The target is a head-tail adaptor protein from Burkholderiales.

Target sequence: MRIGQLDVRLTFQHPSGALDELGQPIPGGLQDVATVWAAVRPMGSNERVAAAQAQSGQTHVVTTRWSAALAAATGAWSVRLGARTFDVIGLPRCPDEGRQWLVFDCAERVPQ

Starting binder sequence: SEEKEKLIKKQKEKMVKFLKKKSPSKSIREAWKKQDDFVEENGLEDEVTDELNEEMDKIIDRLKAEEAAQ

Backbone model:
């Protein structure tokens, strides 16, 4: 697998789980997990066709250095790159089953 | 052990020199490959490896910030 240069600074976030005074979840609350150097790659044409057939909405592949904090990511997480926001799709992968790299399938939110 | 601690110290110094010589912005991936090789060659335990790699991330952040300020 070819991993690009780790030249993009990303902030990973997950839902905070915070509750209001009535014990109800606060919608949209996010908690920063980590800010890391990563490679962000837009999907090629064949990958976009396959993603559309799977109804995933995936637009990008994100690669980071492995860490316990990021290995815990789920599809509820999101990623910030400045003003750009990406939703994590599913669970991250470890290409070599080691503790070296994490690969995230991501869908970029389109600005309104 | 004390011998492994000395090897780890030397490895950190090597990685700082490598990143400065080859530009941090263009050599991070190669630096991690060298670090992973070091860990495997010396049979470092996961806990030691995690700490070493956390320090590596900090070194990379610092050197990238210095490079950007030029």
């Amino acid at each position: 697998m070819r991993i690009g240069q780790l030249d993009v600074r990303l902030t990973f976030q997950h839902p905070s789980g915070a509750l209001d005074e009535l014990g109800q979840p606060i919608p949209g609350g996010l908690q920063d997990v980590a800010t890391v150097w990563a490679a962000v790659r837009p999907m090629g044409s064949n990958e976009r066709v396959a993603a559309a057939q799977a109804q995933s909405g995936q637009t990008h592949v994100v690669t980071t250095r492995w860490s316990a904090a990021l290995a815990a990511a789920t599809g509820a997480w999101s990623v910030r790159l400045g003003a750009r926001t990406f939703d994590v799709i599913g669970l991250p992968r470890c290409p070599d089953e080691g503790r070296q790299w994490l690969v995230f399938d991501c869908a970029e939110r389109v600005p309104q | 052990s004390e011998e492994k601690e000395k090897l780890i110290k030397k490895q950190k110094e090597k990685m700082v020199k490598f990143l400065k010589k080859k530009s941090p912005s263009k050599s991070i991936r190669e630096a991690w490959k060298k670090q992973d090789d070091f860990v495997e060659e010396n049979g470092l335990e996961d806990e030691v490896t995690d700490e070493l790699n956390e320090e590596m991330d900090k070194i990379i952040d610092r050197l990238k910030a210095e490079e950007a300020a030029q």

All structures and binding outcomes here are computed predictions, not measurements.

## Variant 1

What happens when the starting binder takes Asp50Glu and Ile60Val, both in its third helix?

Result: The variant ranks worse. In the starting design, Asp50 forms a salt bridge with target Arg99, and Ile60 grazes target Trp37. The changes lengthen the acid and shorten the hydrophobic side chain, but no reliable complex is predicted, so their contacts are unknown. The starting design remains the incumbent, the best so far.

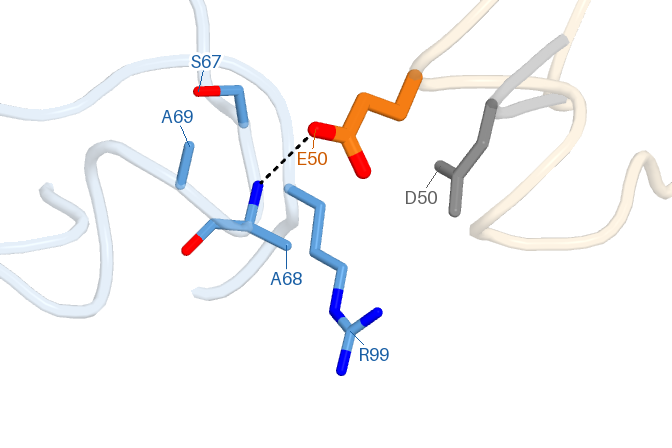
Asp50Glu near target Ser67, Ala68, Ala69 and Arg99, with the old side chain gray, the new one orange and target residues blue. Dashes in these pictures mark polar contacts in a single prediction; a bond that most other predictions lack is treated as absent in the text.

## Variant 2

How does Ile60Val fare alone?

Result: Predicted binding is weaker, and the binder's placement is uncertain. Removing a methyl group from a residue that only just reaches target Trp37 brings no benefit in this background.

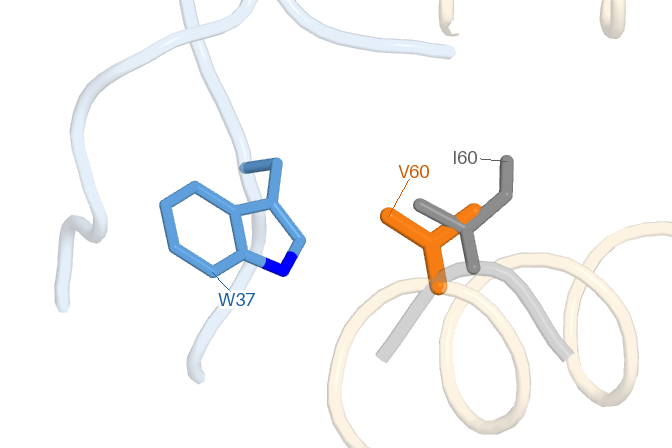
Ile60Val beside target Trp37.

## Variant 3

What does Asp46Trp do in the binder's third helix?

Result: It ranks worse. Asp46 lies at the edge of target Arg99's reach. Tryptophan gives up a negative charge near that arginine and adds much bulk; either could matter, but the modelled complex is too uncertain to tell.

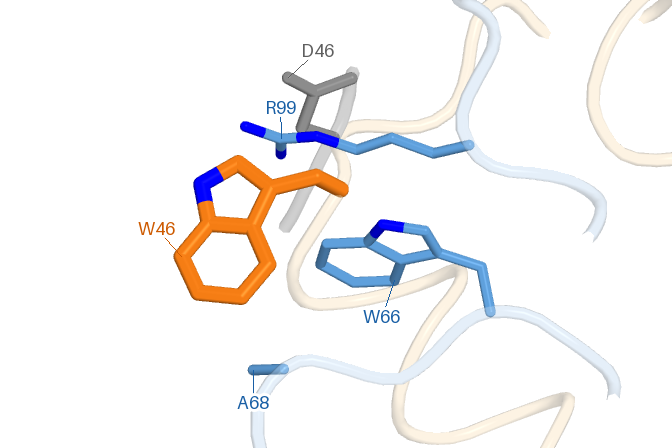
Asp46Trp near target Trp66, Ala68 and Arg99.

## Variant 4

Does Ser27Gln, in the binder's second helix, make a difference?

Result: Predicted binding is reduced. Ser27 has no consistent contact with the target and the variant has no dependable placement, so contacts do not explain the loss.

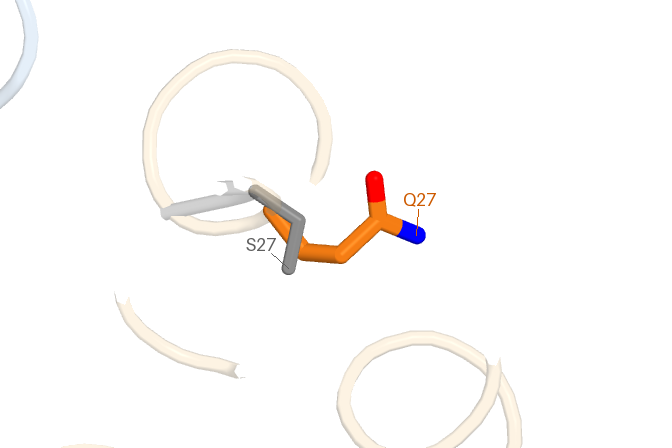
Ser27Gln, with the variant overlaid on the incumbent's pose and no target residue close enough to draw.

## Variant 5

What follows from Asp36Phe, further along the second helix?

Result: The variant ranks far worse. Asp36 makes a salt bridge with target Arg65 and rests against target Gln100. An uncharged ring cannot form that bridge, a likely reason why no convincing complex emerges.

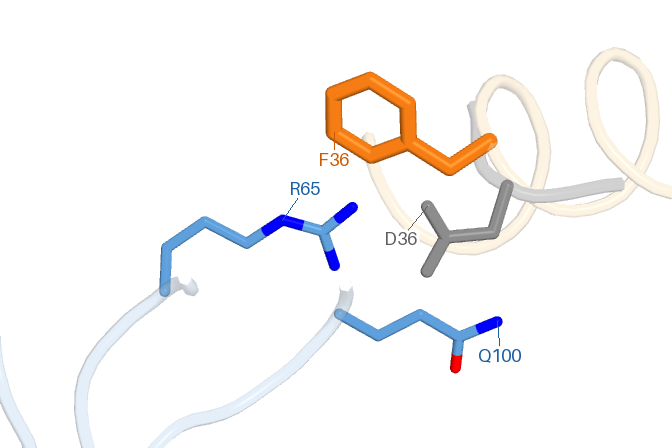
Asp36Phe overlaid on the incumbent's pose, near target Arg65 and Gln100.

## Variant 6

How do Asp46Glu and Asp61Ser, both in the third helix, fare together?

Result: Predicted binding is weaker. Asp61 forms a salt bridge with target Arg9 and a hydrogen bond with target Trp37. Serine removes its charge, while Glu46 preserves the charge near target Arg99. That makes Ser61 the likelier cause, though neither change is isolated and the new contacts are unresolved.

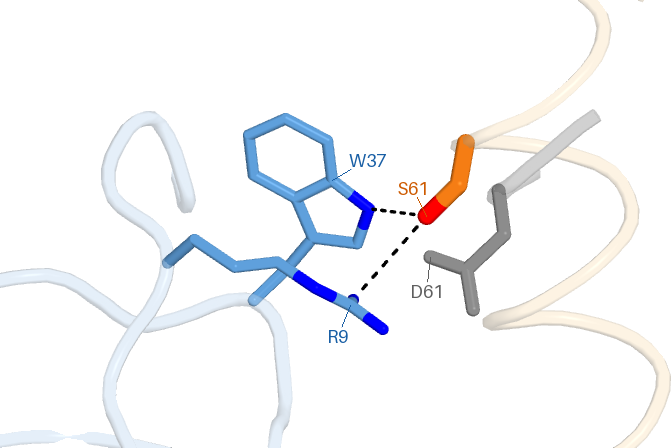
Asp61Ser beside target Arg9 and Trp37.

## Variant 7

What comes of pairing Ile28Ala in the second helix with Asp61Trp in the third?

Result: The pair ranks far worse. Ile28 lies against target Leu6, and alanine strips away most of its hydrophobic surface. Tryptophan removes the acid facing target Arg9. Either loss could account for the outcome, and the binder is not placed with any certainty.

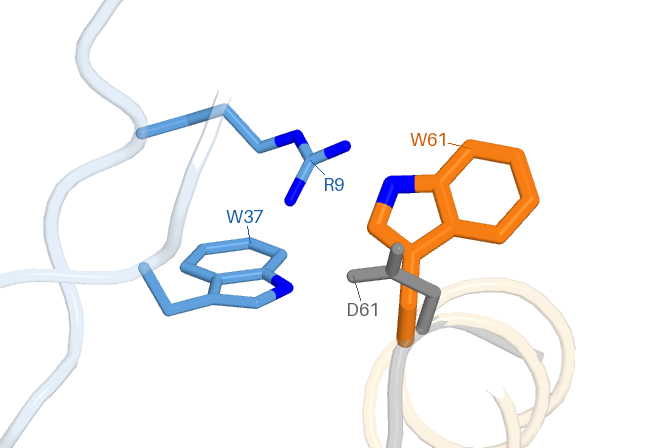
Asp61Trp overlaid on the incumbent's pose, near target Arg9 and Trp37.

## Variant 8

What is the effect of Asp36Asn?

Result: Predicted binding is much weaker, with no trustworthy complex. Asparagine is about the size of aspartate and can hydrogen-bond, but it is neutral. Together with the phenylalanine result, this suggests that target Arg65 needs a negative partner here.

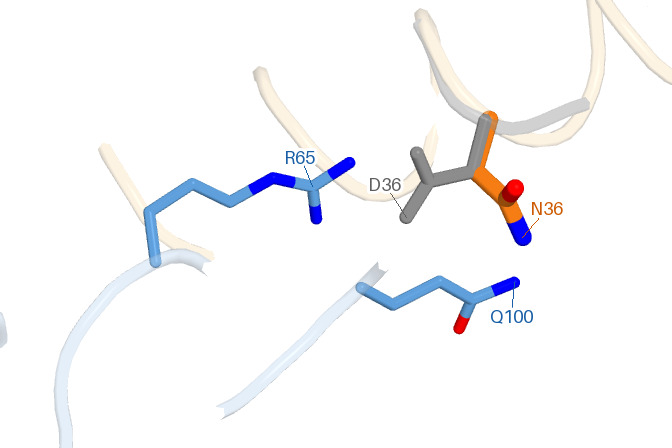
Asp36Asn overlaid on the incumbent's pose, near target Arg65 and Gln100.

## Variant 9

What happens when Trp32Phe, in the second helix, accompanies Ile60Val?

Result: This variant ranks better and becomes the incumbent. Trp32 lay against target Arg65 and Trp101; Phe32 keeps both and also meets target Leu6. Val60 now sits against target Trp37. Elsewhere, binder Asp46 closes on target Arg99, and binder Asn53 touches and hydrogen-bonds to target Arg65.

The smaller ring may let the helices settle more snugly. Since Ile60Val alone ranked worse, the gain probably comes from Phe32 or from the combination.

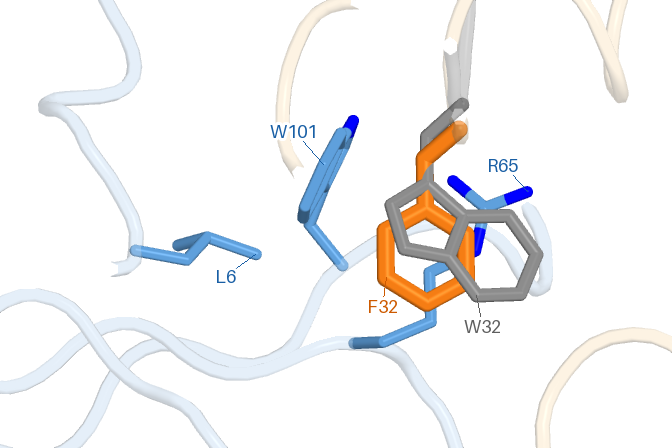
Trp32Phe among target Leu6, Arg65 and Trp101.

## Variant 10

How does the new incumbent respond to Asp50Trp and Lys64Phe in its third helix?

Result: Predicted binding is greatly reduced. Asp50 pairs with target Arg99, and Lys64 leans on target Trp37. Losing the salt bridge is a plausible cause, but either new ring might also crowd the interface, and the prediction gives no firm arrangement to inspect.

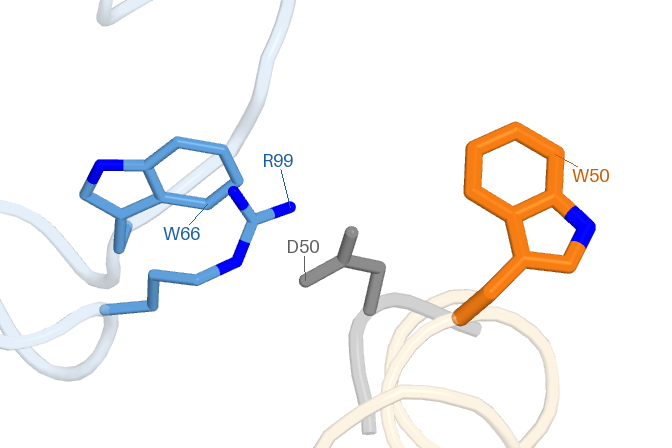
Asp50Trp overlaid on the incumbent's pose, near target Trp66 and Arg99.

## Variant 11

What about Arg29Asn in the second helix with Lys64Met in the third?

Result: Predicted binding is improved, and both changes are carried forward. Arg29 touched target Ile3 and hydrogen-bonded to its backbone. The shorter Asn29 instead bonds to the backbone of target Gly4 and Leu6 and rests against Gln5; its amide can both donate and accept hydrogen bonds, which suits exposed backbone. Met64 keeps the contact with target Trp37, now with an uncharged side chain.

The backbone of binder Ser25 gains a hydrogen bond to target Gln5, while binder Asp57 gains a salt bridge to target Arg9 and a hydrogen bond to the Trp37 backbone. In exchange, binder Phe32 leaves target Trp101, Asn53 no longer presses against target Arg65, and Asp61 loses its hydrogen bond to target Trp37. This comparison cannot divide the credit between the changes.

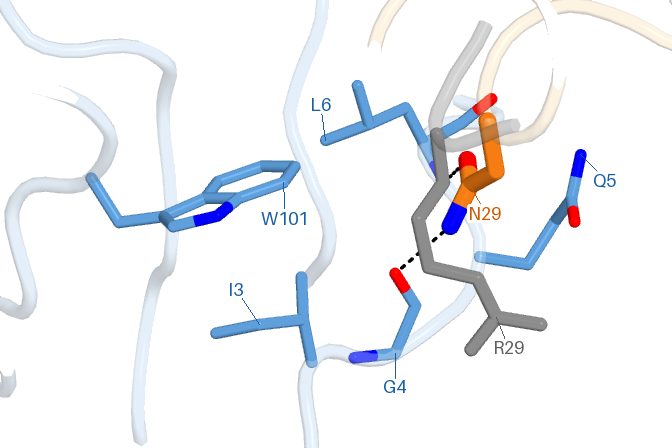
Arg29Asn near target Ile3, Gly4, Gln5, Leu6 and Trp101.

## Variant 12

Where do Ser27Asp and the reversion Val60Ile leave the design?

Result: It ranks far worse, without a settled placement. Ser27 makes no lasting target contact, whereas Val60 sits against target Trp37. Isoleucine might fit poorly in the adjusted interface, but an earlier change at 27 also ranked worse, so either could be responsible.

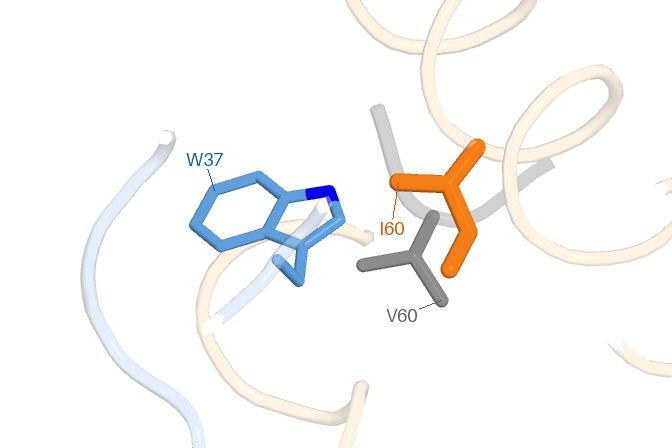
Val60Ile beside target Trp37.

## Variant 13

How does the binder fare with Asp36Thr?

Result: Predicted binding is much weaker. Thr36 still touches target Gln100, but offers target Arg65 a hydrogen bond in place of a salt bridge. Binder Asn53 also switches its hydrogen bond from Arg65 to the backbone of target Trp66. A neutral polar group again seems a poor substitute for the charge.

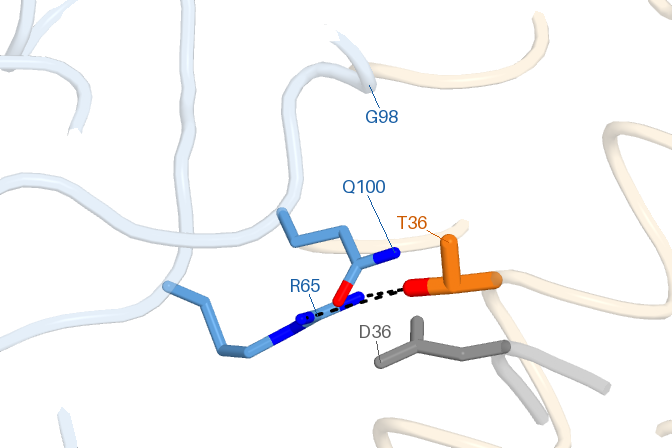
Asp36Thr near target Arg65, Gly98 and Gln100.

## Variant 14

What do Asp36Val and Asp46Glu do in combination?

Result: They rank far worse. Val36 touches target Gln100 and Trp101 but cannot bridge to Arg65. Glu46 keeps the contact and salt bridge that Asp46 now makes with target Arg99. Hydrogen bonds from binder Ser25 to target Gln5 and from binder Asn29 to target Gly4 also disappear. Earlier results point to position 36, although this pair does not isolate it.

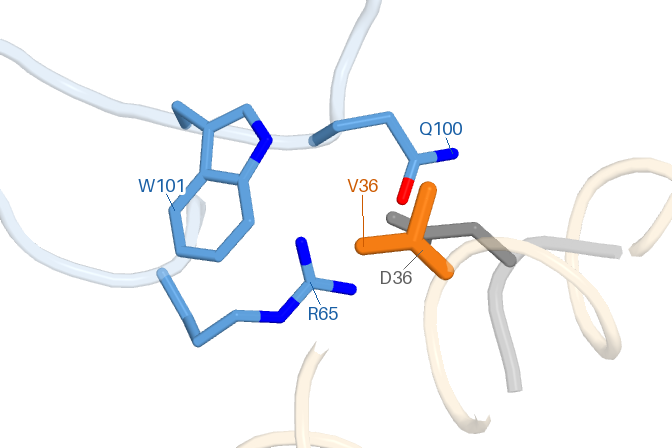
Asp36Val near target Arg65, Gln100 and Trp101.

## Variant 15

Does Gln35Leu, in the second helix, shift the ranking?

Result: It ranks better and becomes the incumbent. Neither glutamine nor leucine makes a sustained target contact here, so contacts do not explain the gain. Leucine may help stabilize the binder's own helices.

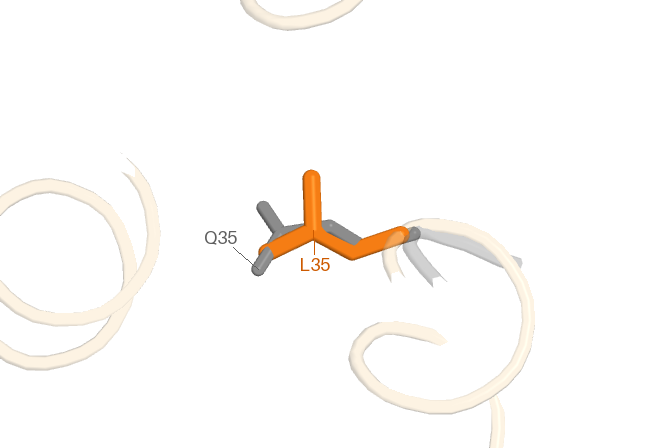
Gln35Leu, with no target residue close enough to draw.

## Variant 16

What is the outcome of Asp50Glu with the reversion Met64Lys?

Result: Predicted binding is greatly reduced. Like Asp50, Glu50 touches target Trp66 and bridges to Arg99; like Met64, Lys64 lies against target Trp37. With the same partners retained, the contacts leave the drop unexplained.

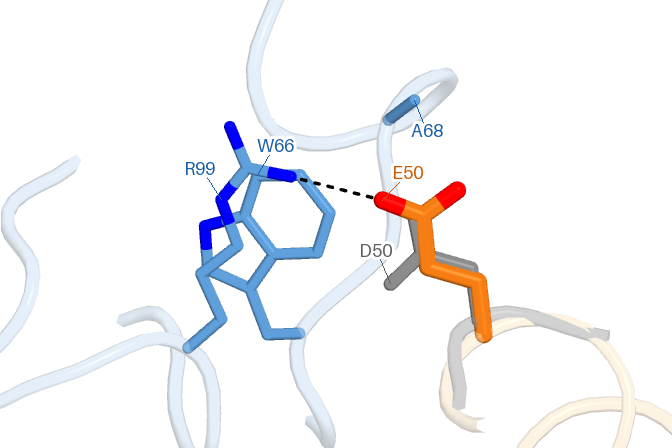
Asp50Glu near target Trp66, Ala68 and Arg99.

## Variant 17

What does Lys12Leu do in the binder's first helix?

Result: The variant ranks far worse and has no reliable placement. Lys12 makes no regular contact with the target, so any explanation is indirect, perhaps an effect on the binder's fold or overall charge.

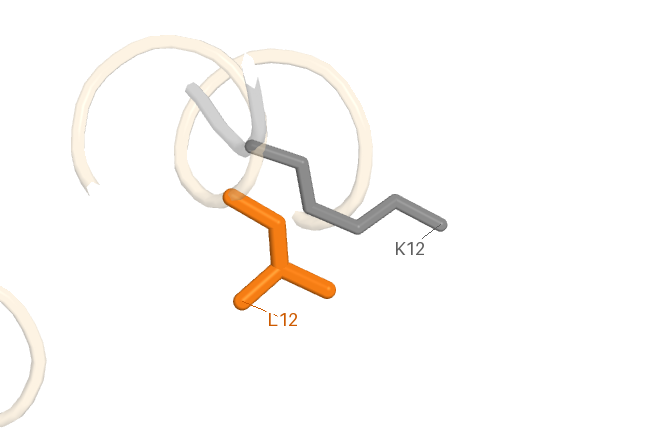
Lys12Leu, with no target residue close enough to draw.

## Variant 18

How does Met64Lys fare alone?

Result: Predicted binding is much weaker, and the complex becomes uncertain. This isolates methionine's advantage over lysine in the incumbent, probably because a flexible, nonpolar side chain suits the ring of target Trp37. Lys64 could therefore account for variant 16, leaving the effect of Glu50 unsettled.

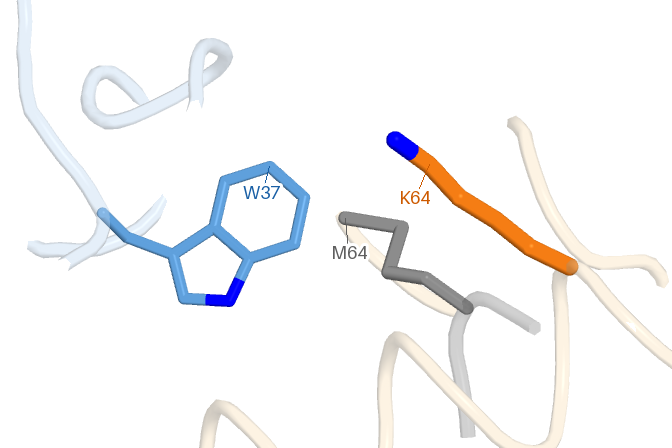
Met64Lys beside target Trp37.

## The overall best design

Variant 15 is the best design, carrying Arg29Asn, Trp32Phe, Gln35Leu, Ile60Val and Lys64Met. It ranks far better than the start, and its interface is confidently predicted.

Final binder sequence: SEEKEKLIKKQKEKMVKFLKKKSPSKSINEAFKKLDDFVEENGLEDEVTDELNEEMDKIVDRLMAEEAAQ

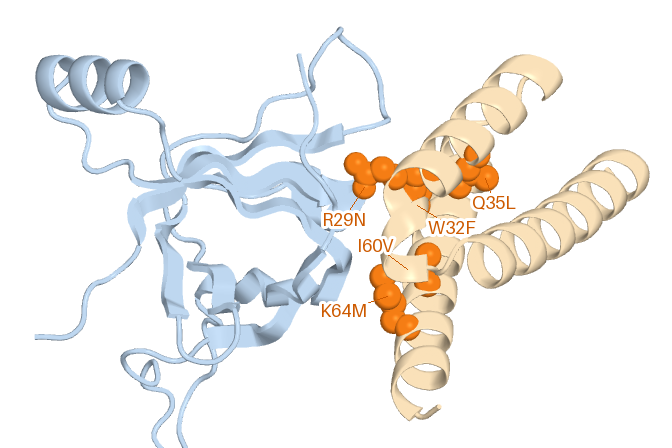
The final complex, with the target pale blue, the binder pale orange and side chains that differ from the start as orange spheres.

## What this target wants

The predictions favor acids facing the target's arginines: binder Asp36 at Arg65, Asp46 and Asp50 at Arg99, and Asp57 and Asp61 at Arg9. The evidence is clearest at 36, where every neutral replacement tried ranks far worse. Binder Asn53 adds a hydrogen bond to Arg65.

They also favor moderately sized hydrophobic side chains around target Leu6 and Trp37. Binder Ile28 touches both, Phe32 lies against Leu6 and Arg65, and Val60 and Met64 meet Trp37. Valine's support is conditional, since it ranks better only in designs that also carry Phe32. Along the target's N-terminal loop, the best design uses a short amide, Asn29, to bond to backbone, with help from the Ser25 backbone at target Gln5.

On these predictions, avoid neutralizing position 36, trading interface acids for bulky aromatic rings, or restoring lysine at 64. Positions without steady target contacts also deserve care: Leu35 is favored, while Gln27 and Leu12 are not.